# Designing a minibinder against an Amycolatopsis effector binding domain

We begin with a tyrosine, sitting in a loop of the target just after a proline, an alanine and an aspartate. It offers a partner both a flat ring to lean on and a hydroxyl for hydrogen bonding. Our target was a protein from Amycolatopsis containing a bacterial transcription activator effector binding domain, and our binder was a 63-residue design with two helices. Every structure and effect described here was computed, by predicting complexes and comparing their interfaces, and none was measured.

The target sequence, possibly one domain of the protein: MHLVVHADQRQFSIRDSASRLDGSGWTPVAVEFHRIGAEPGGIAIATARSDVVESSVELLPSPPPVDSSAEHVVEADLPVPSGRLVISGPADYPSQEKFFSVLPGLYRARVSYVPAAAPSVTWNEHEYGEHYRYVVELWPVAGRSDVEVLRQGAAVWDG

The starting binder: MKKYTEAELFMITLALFKAQAEGDTEAAAEYLEILQEGRKERIRKKAERLAAWKNGEGPPPPR

This is the structural model for those sequences.
């Protein structure tokens, strides 16, 4: 599923529909190194810009090869007991949220920061700063694992 | 007319998360409205910056 998200305050999230994120995933190590805030209910994804960003969410049977073009790659667990994921910006009204259905269960999520041109759906085609497409890949897993950075990006993002 | 800086909007985002987690639906609704207005203002300012650049008055946009 390809989507566009308002990444207000440089983040958007993917969560189980029965859960809310409370921001506790944004620890110093998450902010500085992971670039995701993992919580029991979902994952907040730090973005390079407070803007409309392009994302994709794909369900896979097993972990794919790491995308060599991605500058930052991180993985975390994503429990989906309701079988319904919500993808949203932090300032979205409920009517602005996007949904993705999966079989209820435990997933591993890989978030890849892939360099891209400015999003074509923005108010203009030329904007300052770096642009990424935020690729989320999910596959079912039997057990939990820690947050793991597979490729550490060097991007600097002002707050 | 109330304007917020990006730093203030970030703090309001954290307050929204806390209000949502605590089930304070009235506070959450207030914070969400502030953040929605911040989104609209950001979009407006970006449009102004592009227009200024096209008139030779601002820095060039990224490649």
């Amino acid at each position: 599923m390809h989507l566009v998200v308002h990444a207000d305050q440089r983040q958007f999230s993917i969560r189980d529909s029965a859960s809310r994120l409370d921001g506790s995933g944004w620890t110093p190590v998450a902010v500085e190194f992971h670039r995701i805030g993992a919580e029991p209910g979902g994952i907040a994804i730090a973005t390079a810009r407070s803007d409309v960003v392009e994302s994709s969410v794909e369900l896979l049977p097993s972990p794919p090869p790491v995308d060599s073009s991605a500058e930052h790659v991180v993985e975390a667990d994503l429990p989906v007991p309701s079988g319904r994921l919500v993808i949203s910006g932090p300032a979205d009204y409920p009517s602005q949220e996007k949904f993705f259905s999966v079989l209820p269960g435990l997933y591993r999520a890989r978030v890849s920061y892939v360099p891209a041109a400015a999003p074509s759906v923005t108010w203009n085609e030329h904007e300052y700063g770096e642009h990424y497409r935020y690729v989320v890949e999910l596959w079912p897993v039997a057990g939990r694992s820690d947050v793991e950075v597979l490729r550490q990006g060097a991007a600097v993002w002002d707050g | 007319m109330k304007k917020y800086t990006e730093a203030e909007l970030f703090m309001i985002t954290l307050a929204l998360f806390k209000a949502q987690a605590e089930g304070d639906t009235e506070a959450a609704a207030e914070y969400l409205e502030i953040l929605q207005e911040g989104r609209k203002e950001r979009i407006r300012k970006k449009a102004e910056r592009l227009a200024a650049w096209k008139n030779g008055e601002g820095p060039p946009p990224p490649r």

Each candidate was made from, and compared with, the best design so far, which we will call the reference.

Candidate 1. When F17W was introduced, the predicted complex was tighter. In the binder's first helix, Phe17 had rested against the target's Gln11, Asp22 and Pro90. Tryptophan instead lay along target Leu21, Asp22 and Gly23, and its broader ring probably covered that loop better. Elsewhere, binder Glu6 gained a hydrogen bond to target Ser50, while binder Ala21 lost touch with target Asp22. This became the reference.

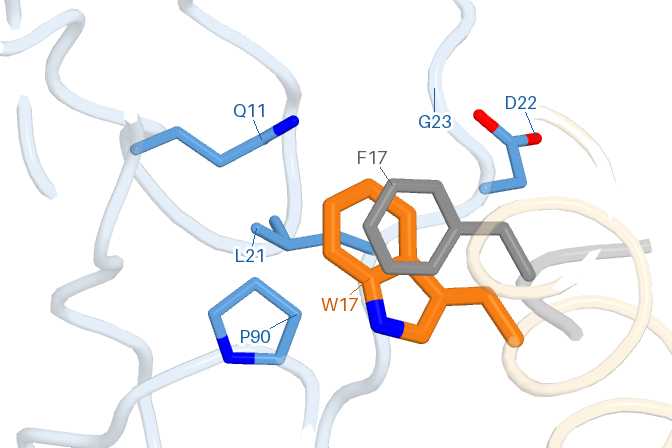
F17W beside target Gln11, Leu21, Asp22, Gly23 and Pro90, with the old side chain in gray, the new one in orange and the target's residues in blue. Dashes in these pictures mark polar contacts in a single prediction; the description keeps to bonds found in a majority of the models.

Candidate 2. For E6L with I43V, predicted affinity went sharply down. Binder Glu6 had been hydrogen bonded to target Ser50, and Ile43, in the binder's second helix, had grazed target His6. A leucine side chain cannot make that bond, which may have mattered, but the candidate could not be placed reliably, so we had no new contacts to inspect. The reference stood.

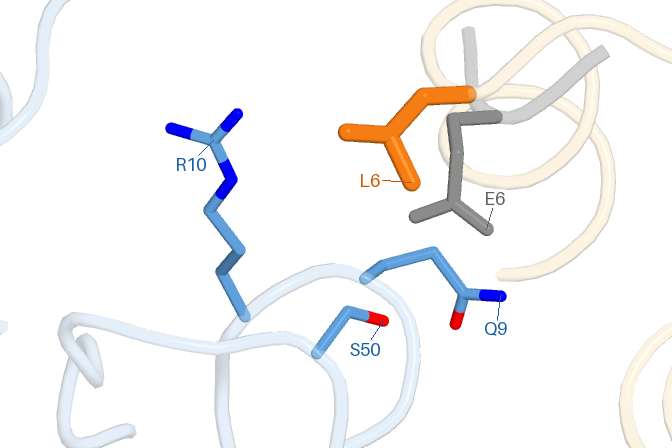
E6L with target Gln9, Arg10 and Ser50.

Candidate 3. The variant carrying L16R and L50I was predicted to be a stronger binder than the reference. Leu16, in the binder's first helix, had hardly reached target Pro90, whereas the longer arginine donated a hydrogen bond to its backbone. Binder position 50 lost its faint contact with target Trp123 and Asn124, and binder Lys46 lost a bond to the backbone of target Ser50. The arginine seemed the likelier source of the gain, though the mutations arrived together. Both were carried forward.

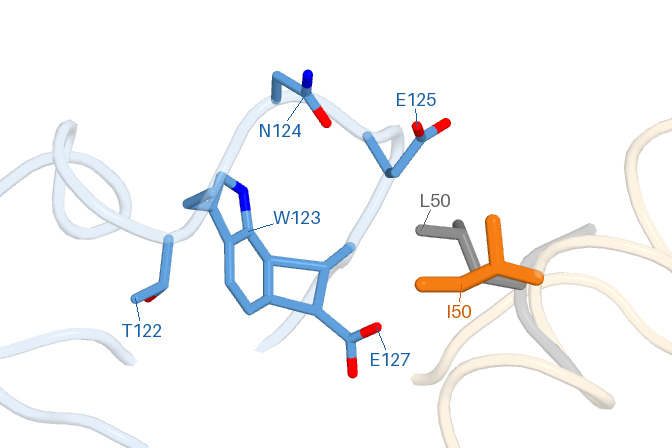
L50I with target Thr122, Trp123, Asn124, Glu125 and Glu127.

Candidate 4. As a result of L32V, L35S and R63M, predicted affinity fell. In the binder's second helix, Leu32 and Leu35 had both leaned on target Ala91, with Leu32 also reaching target Tyr93. Valine kept only the tyrosine, and serine still met the alanine but offered less nonpolar surface. The binder's terminal Met63 found no lasting partner, and its Gln20 left target Arg20. Thinner cover over the alanine was one possible cause. None of the three was kept.

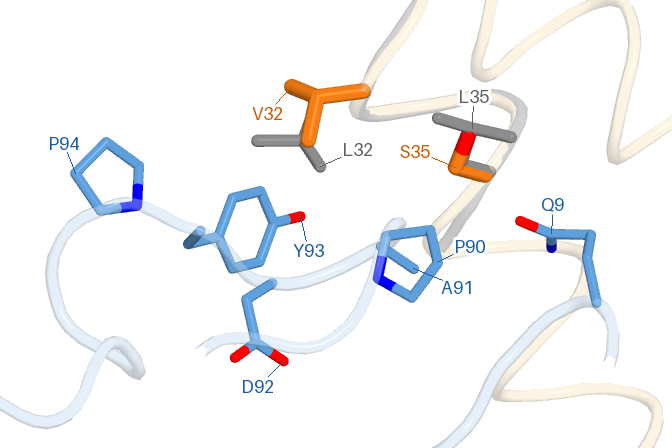
L32V and L35S with target Gln9 and the stretch from Pro90 to Pro94.

Candidate 5. For A7P, the prediction was no change in affinity. Neither alanine nor proline at this early position in the first helix held on to the target. Binder Phe10 picked up target Trp157 and binder Pro61 let go of target Tyr128, with no evident net effect. The reference stayed.

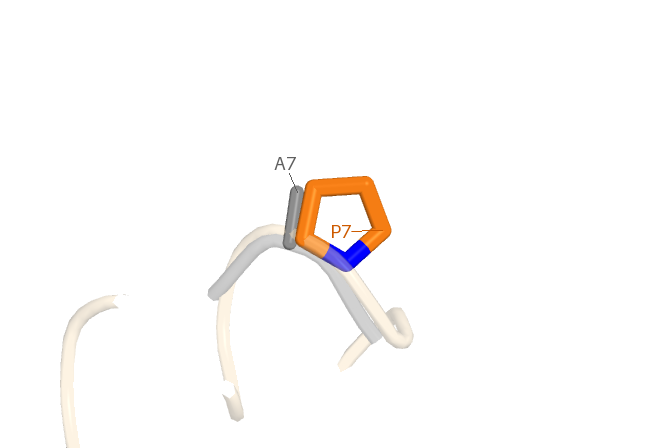
A7P, with no target residue near enough to draw.

Candidate 6. Binding after E26K was unchanged, as modelled. This reversed a charge in the second helix, but neither side chain engaged the target, which probably explained the indifference. Binder Pro61 again left target Tyr128, and the mutation was not retained.

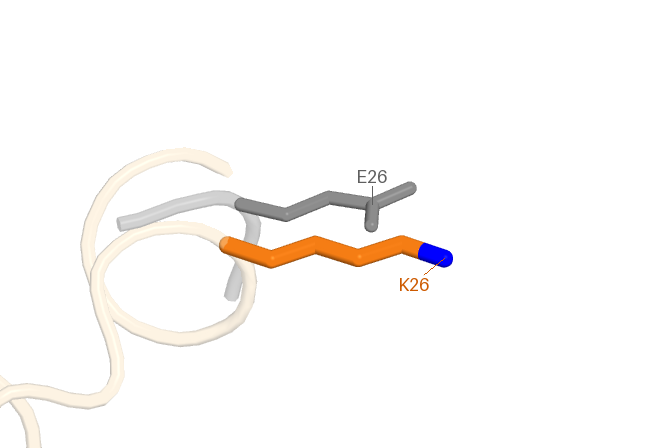
E26K, with no target residue within drawing range.

Candidate 7. When E33N, Q36M and P62L were introduced, the predicted complex was far weaker. Gln36, in the binder's second helix, had hydrogen bonded to the target's Ala91 backbone and Gln96 while lying against its Tyr93. Methionine preserved only the contact with the ring. Binder Glu33 had touched and hydrogen bonded to the same tyrosine, which the shorter asparagine scarcely reached. In the binder's tail, Leu62 settled against target Tyr128. The missing hydrogen bonds were a plausible cause, and the reference held.

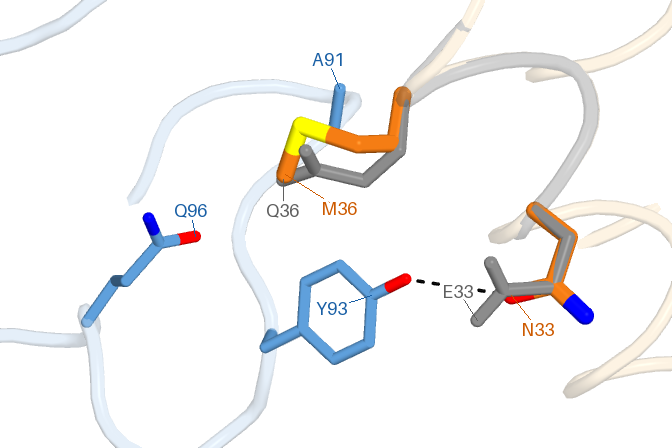
Q36M and E33N with target Ala91, Tyr93 and Gln96.

Candidate 8. For T25D with P61H, computed affinity stayed flat. Binder position 25 had no stable target contact before or after. In the tail, histidine gave up the proline's contact with target Tyr128, again suggesting that this contact contributed little. The reference was unchanged.

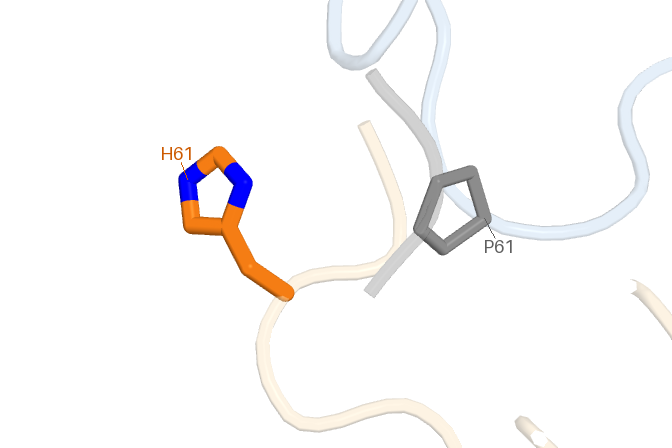
P61H, with the old binder laid onto the new pose and no target residue close enough to show.

Candidate 9. The variant with F10A and R39P was predicted to be a far weaker binder. Binder Phe10 had nestled against target Gln9, Gln11 and Trp26. Binder Arg39 had formed salt bridges with the target's Asp8 and Asp92, hydrogen bonded to its Gln96 and pressed against its His6 and Ala91. Alanine removed the ring, while proline removed the charge and may have distorted the second helix. No dependable arrangement of the complex emerged, and either mutation could have been responsible. Both were dropped.

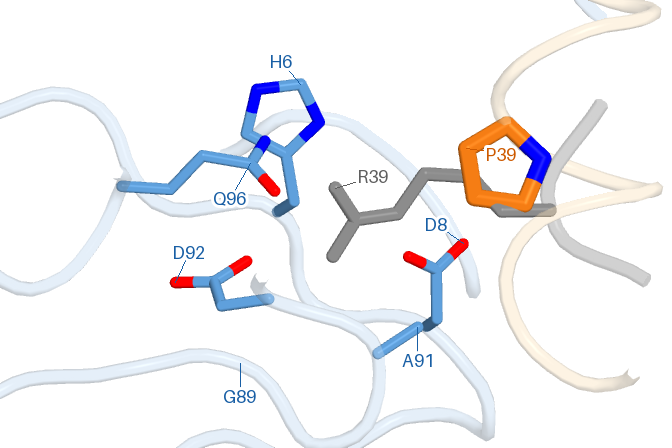
R39P with target His6, Asp8, Gly89, Ala91, Asp92 and Gln96.

Candidate 10. As a result of F10V, W17Y and L32F, much predicted affinity was lost. Binder Val10 retained only target Gln9. Binder Tyr17 hydrogen bonded to target Gln11 and kept Asp22, but left the target's Leu21 and Gly23. Binder Phe32 added target Asp92, and binder Arg39 gained a bond to the backbone of target Ala91, yet the binder's Glu33 and Gln20 lost their partners. Smaller side chains on the first helix and crowding on the second may both have hurt. The reference remained.

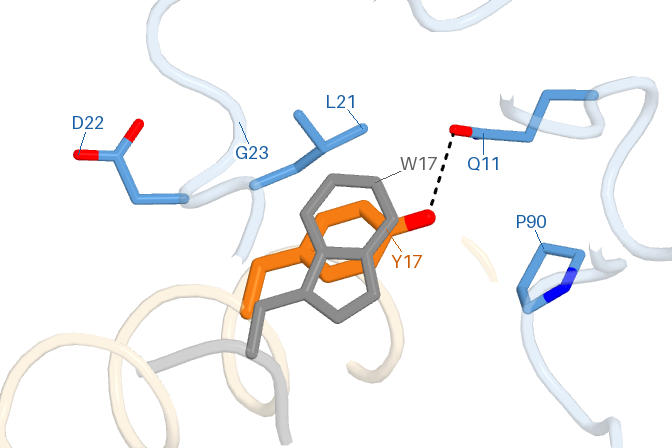
W17Y with target Gln11, Leu21, Asp22, Gly23 and Pro90.

Candidate 11. For L14F, the predicted outcome was a loss of affinity. Leu14, in the binder's first helix, had only skimmed target Asp22 and Gly23, while phenylalanine sat against target Gly23 and Trp26. The tail contact of binder Pro61 disappeared, but that had been harmless before, so the contacts did not explain this result. The leucine stayed.

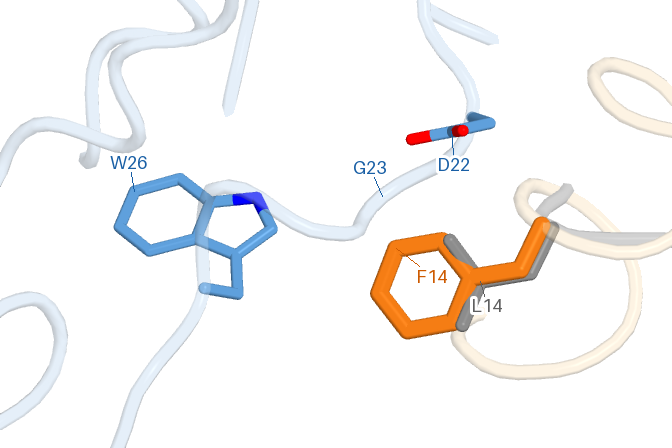
L14F with target Asp22, Gly23 and Trp26.

Candidate 12. Binding after E6Q, F10Y and K46W was predicted to be greatly reduced. Binder Gln6 lacked the hydrogen bond to target Ser50, and binder Tyr10 merely brushed the patch that phenylalanine had occupied. Binder Trp46 spread over target Trp123 through His126, at the price of the lysine's salt bridge to target Asp51. Binder Arg42 also switched its salt bridge from target Asp8 to Glu127. The new aromatic contact apparently could not make up for these disruptions, and nothing was kept.

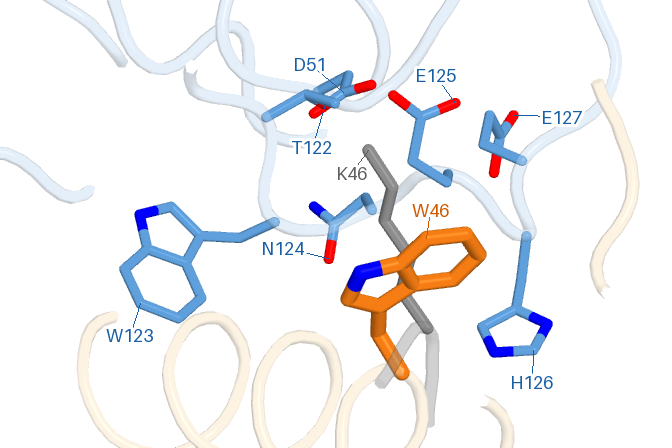
K46W with target Asp51 and the stretch from Thr122 to Glu127.

Candidate 13. When L32N, E33D and P62L were introduced, the modelled complex was about as tight as before. Binder Asn32 lost target Ala91 but stayed against Tyr93, and binder Asp33 preserved the hydrogen bond to that tyrosine. Binder Arg16 gained a bond to the backbone of target Asp92, which may have compensated, while binder Leu62 only grazed target Tyr128. This tolerance shifted suspicion toward L35S in candidate 4, and away from P62L in candidate 7. The reference stood.

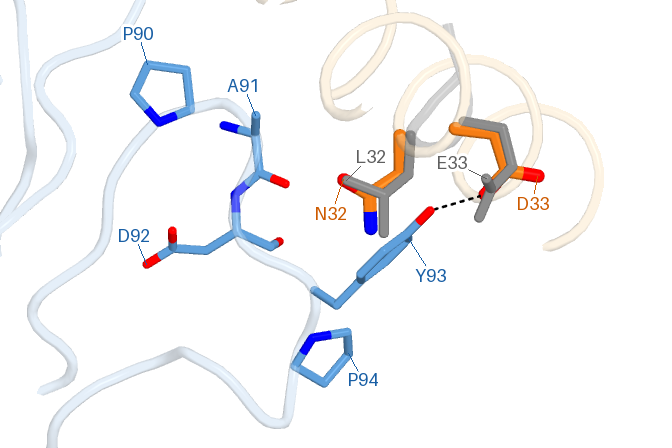
L32N and E33D with the target stretch from Pro90 to Pro94.

Candidate 14. With R16Y, expected affinity went down. The tyrosine made only glancing contact with target Pro90 and Asp92, and the arginine's hydrogen bond to the target backbone was gone. Binder Phe10 also lost target Gln11, although binder Lys46 and Ile50 gained target Glu127 and Trp123, respectively. Since both leucine and tyrosine had lacked the backbone bond, we could infer that a long, flexible donor suited this position. Arginine was retained.

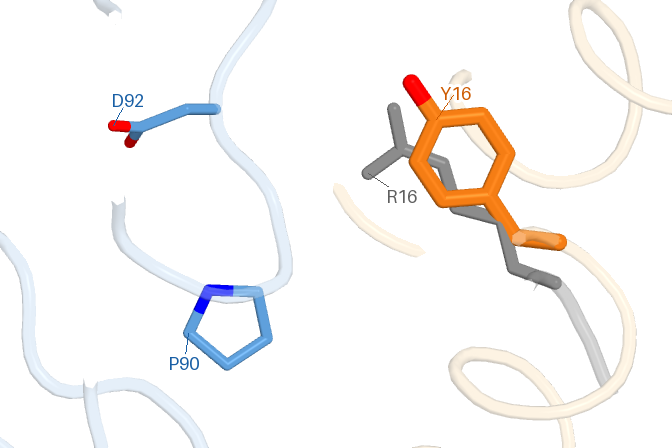
R16Y with target Pro90 and Asp92.

Candidate 15. The variant combining A7P, A21I and P61H was predicted to be a stronger binder. Ala21, in the binder's first helix, had been making no consistent contact, whereas isoleucine reached target Arg20 and Asp22. Binder Pro7 and His61 had no steady partners, and binder Arg39 eased off target Asp8 while keeping the salt bridge. Because A7P alone and P61H alongside T25D had been neutral, the added bulk at position 21 was the likely cause. All three entered the reference.

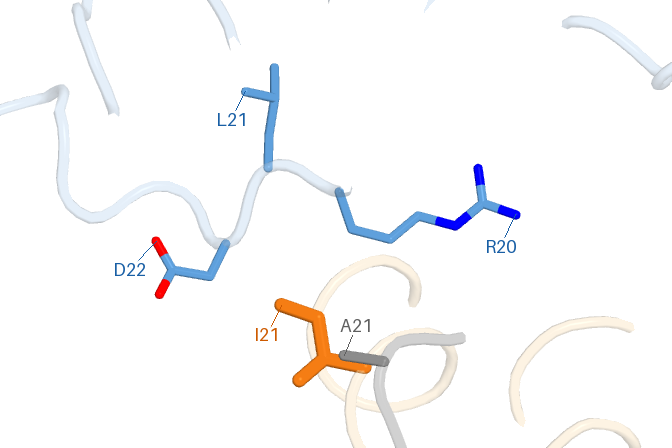
A21I with target Arg20, Leu21 and Asp22.

Candidate 16. As a result of I21Y, E33L and R39Q, computed affinity declined. Binder Tyr21 kept the isoleucine's partners, but binder Leu33 came away from target Tyr93. Binder Gln39 hydrogen bonded to target Asp8 but, being neutral, could form neither of the arginine's salt bridges. Target Gln96 lost its bonds to binder positions 36 and 39. These losses probably outweighed the new links from binder Arg42 to target His6 and Asp51, and the candidate was set aside.

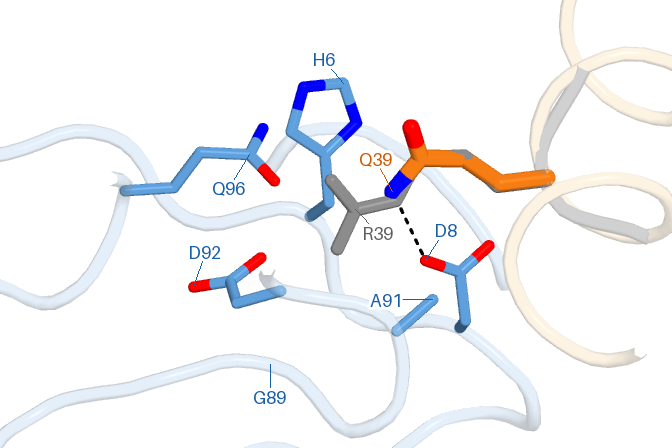
R39Q with target His6, Asp8, Gly89, Ala91, Asp92 and Gln96.

Candidate 17. For L9I, I21M and Q36K, the prediction was a large loss of affinity. Binder Leu9 had touched target Gln9, binder Ile21 had met target Arg20 and Asp22, and binder Gln36 had linked target Ala91, Tyr93 and Gln96. Lysine cannot both donate and accept hydrogen bonds as glutamine does, and candidate 7 had also fared badly without that glutamine. Still, the placement was too uncertain to reveal new contacts or assign blame. The reference held.

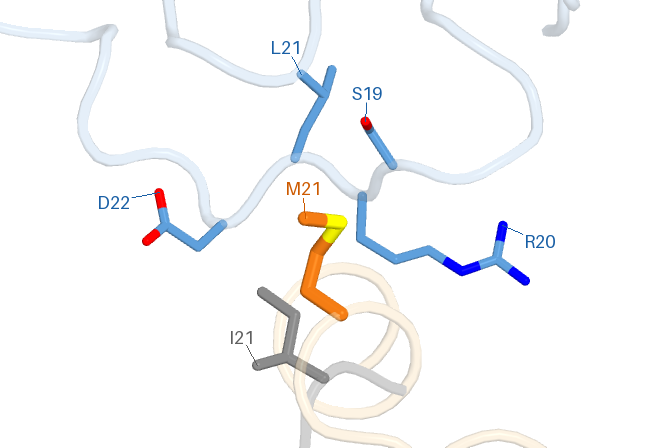
I21M, with the variant laid onto the earlier design's pose, beside target Ser19, Arg20, Leu21 and Asp22.

Candidate 18. Binding after I43V was predicted to be essentially unchanged. The shorter side chain gave up a marginal contact with target His6, and binder Trp53 left target Trp123. This pointed to E6L as the likelier problem in candidate 2, although the reference had changed in between. The valine was not adopted.

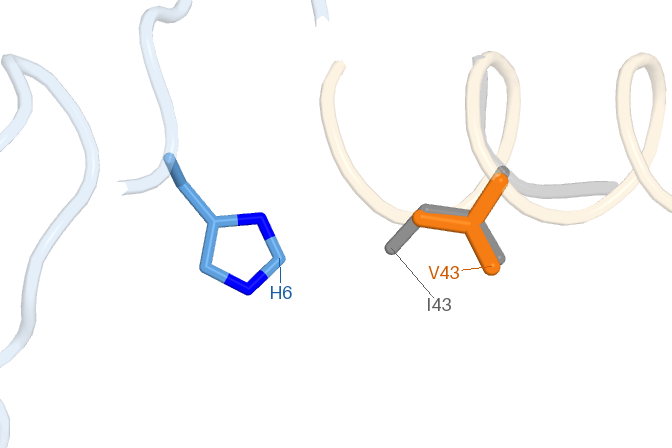
I43V with target His6.

The best design overall was candidate 15, which carried A7P, L16R, F17W, A21I, L50I and P61H. It was predicted to bind far better than the starting design, with a confidently modelled interface.

Its sequence: MKKYTEPELFMITLARWKAQIEGDTEAAAEYLEILQEGRKERIRKKAERIAAWKNGEGPPHPR

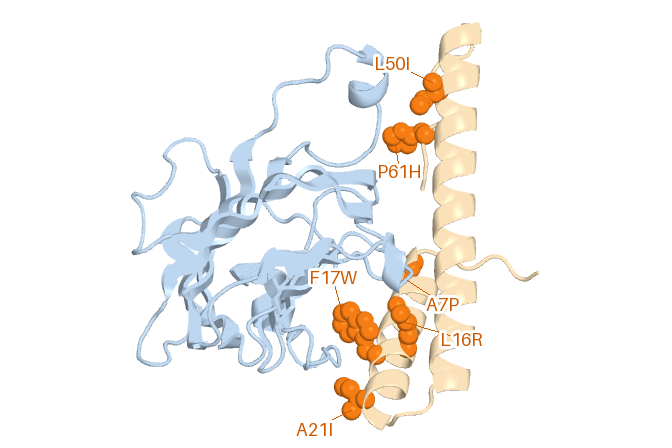
The whole final complex, with the target in pale blue, the binder in pale orange and the side chains that differ from the start as orange spheres.

So what did this target want from a binder? On the first helix, the predictions favored tryptophan at position 17 along the target's Leu21 to Gly23 loop, and arginine at 16 bonding to the backbone of target Pro90. Single mutations supported both. Combined mutations also pointed to phenylalanine at 10 against target Gln9, Gln11 and Trp26, isoleucine at 21 against target Arg20 and Asp22, and glutamate at 6 for target Ser50.

On the second helix, where the evidence for the main contacts came from combinations, the predictions favored a polar network. It comprised arginine at 39 between target Asp8 and Asp92, glutamine at 36 for the target's Ala91 backbone and Gln96, and an acidic residue at 33 for target Tyr93, the tyrosine we began with. Binder Leu35 covered target Ala91, while binder Arg42 and Lys46 paired with target Asp8 and Asp51.

Changes at binder positions 7, 25, 26, 43 and 61 made little difference. The predictions went against aromatic replacements at 14 and 16, and against combinations that shrank the rings at 10 and 17 or stripped hydrogen bonds and salt bridges from the network, even when new contacts formed elsewhere.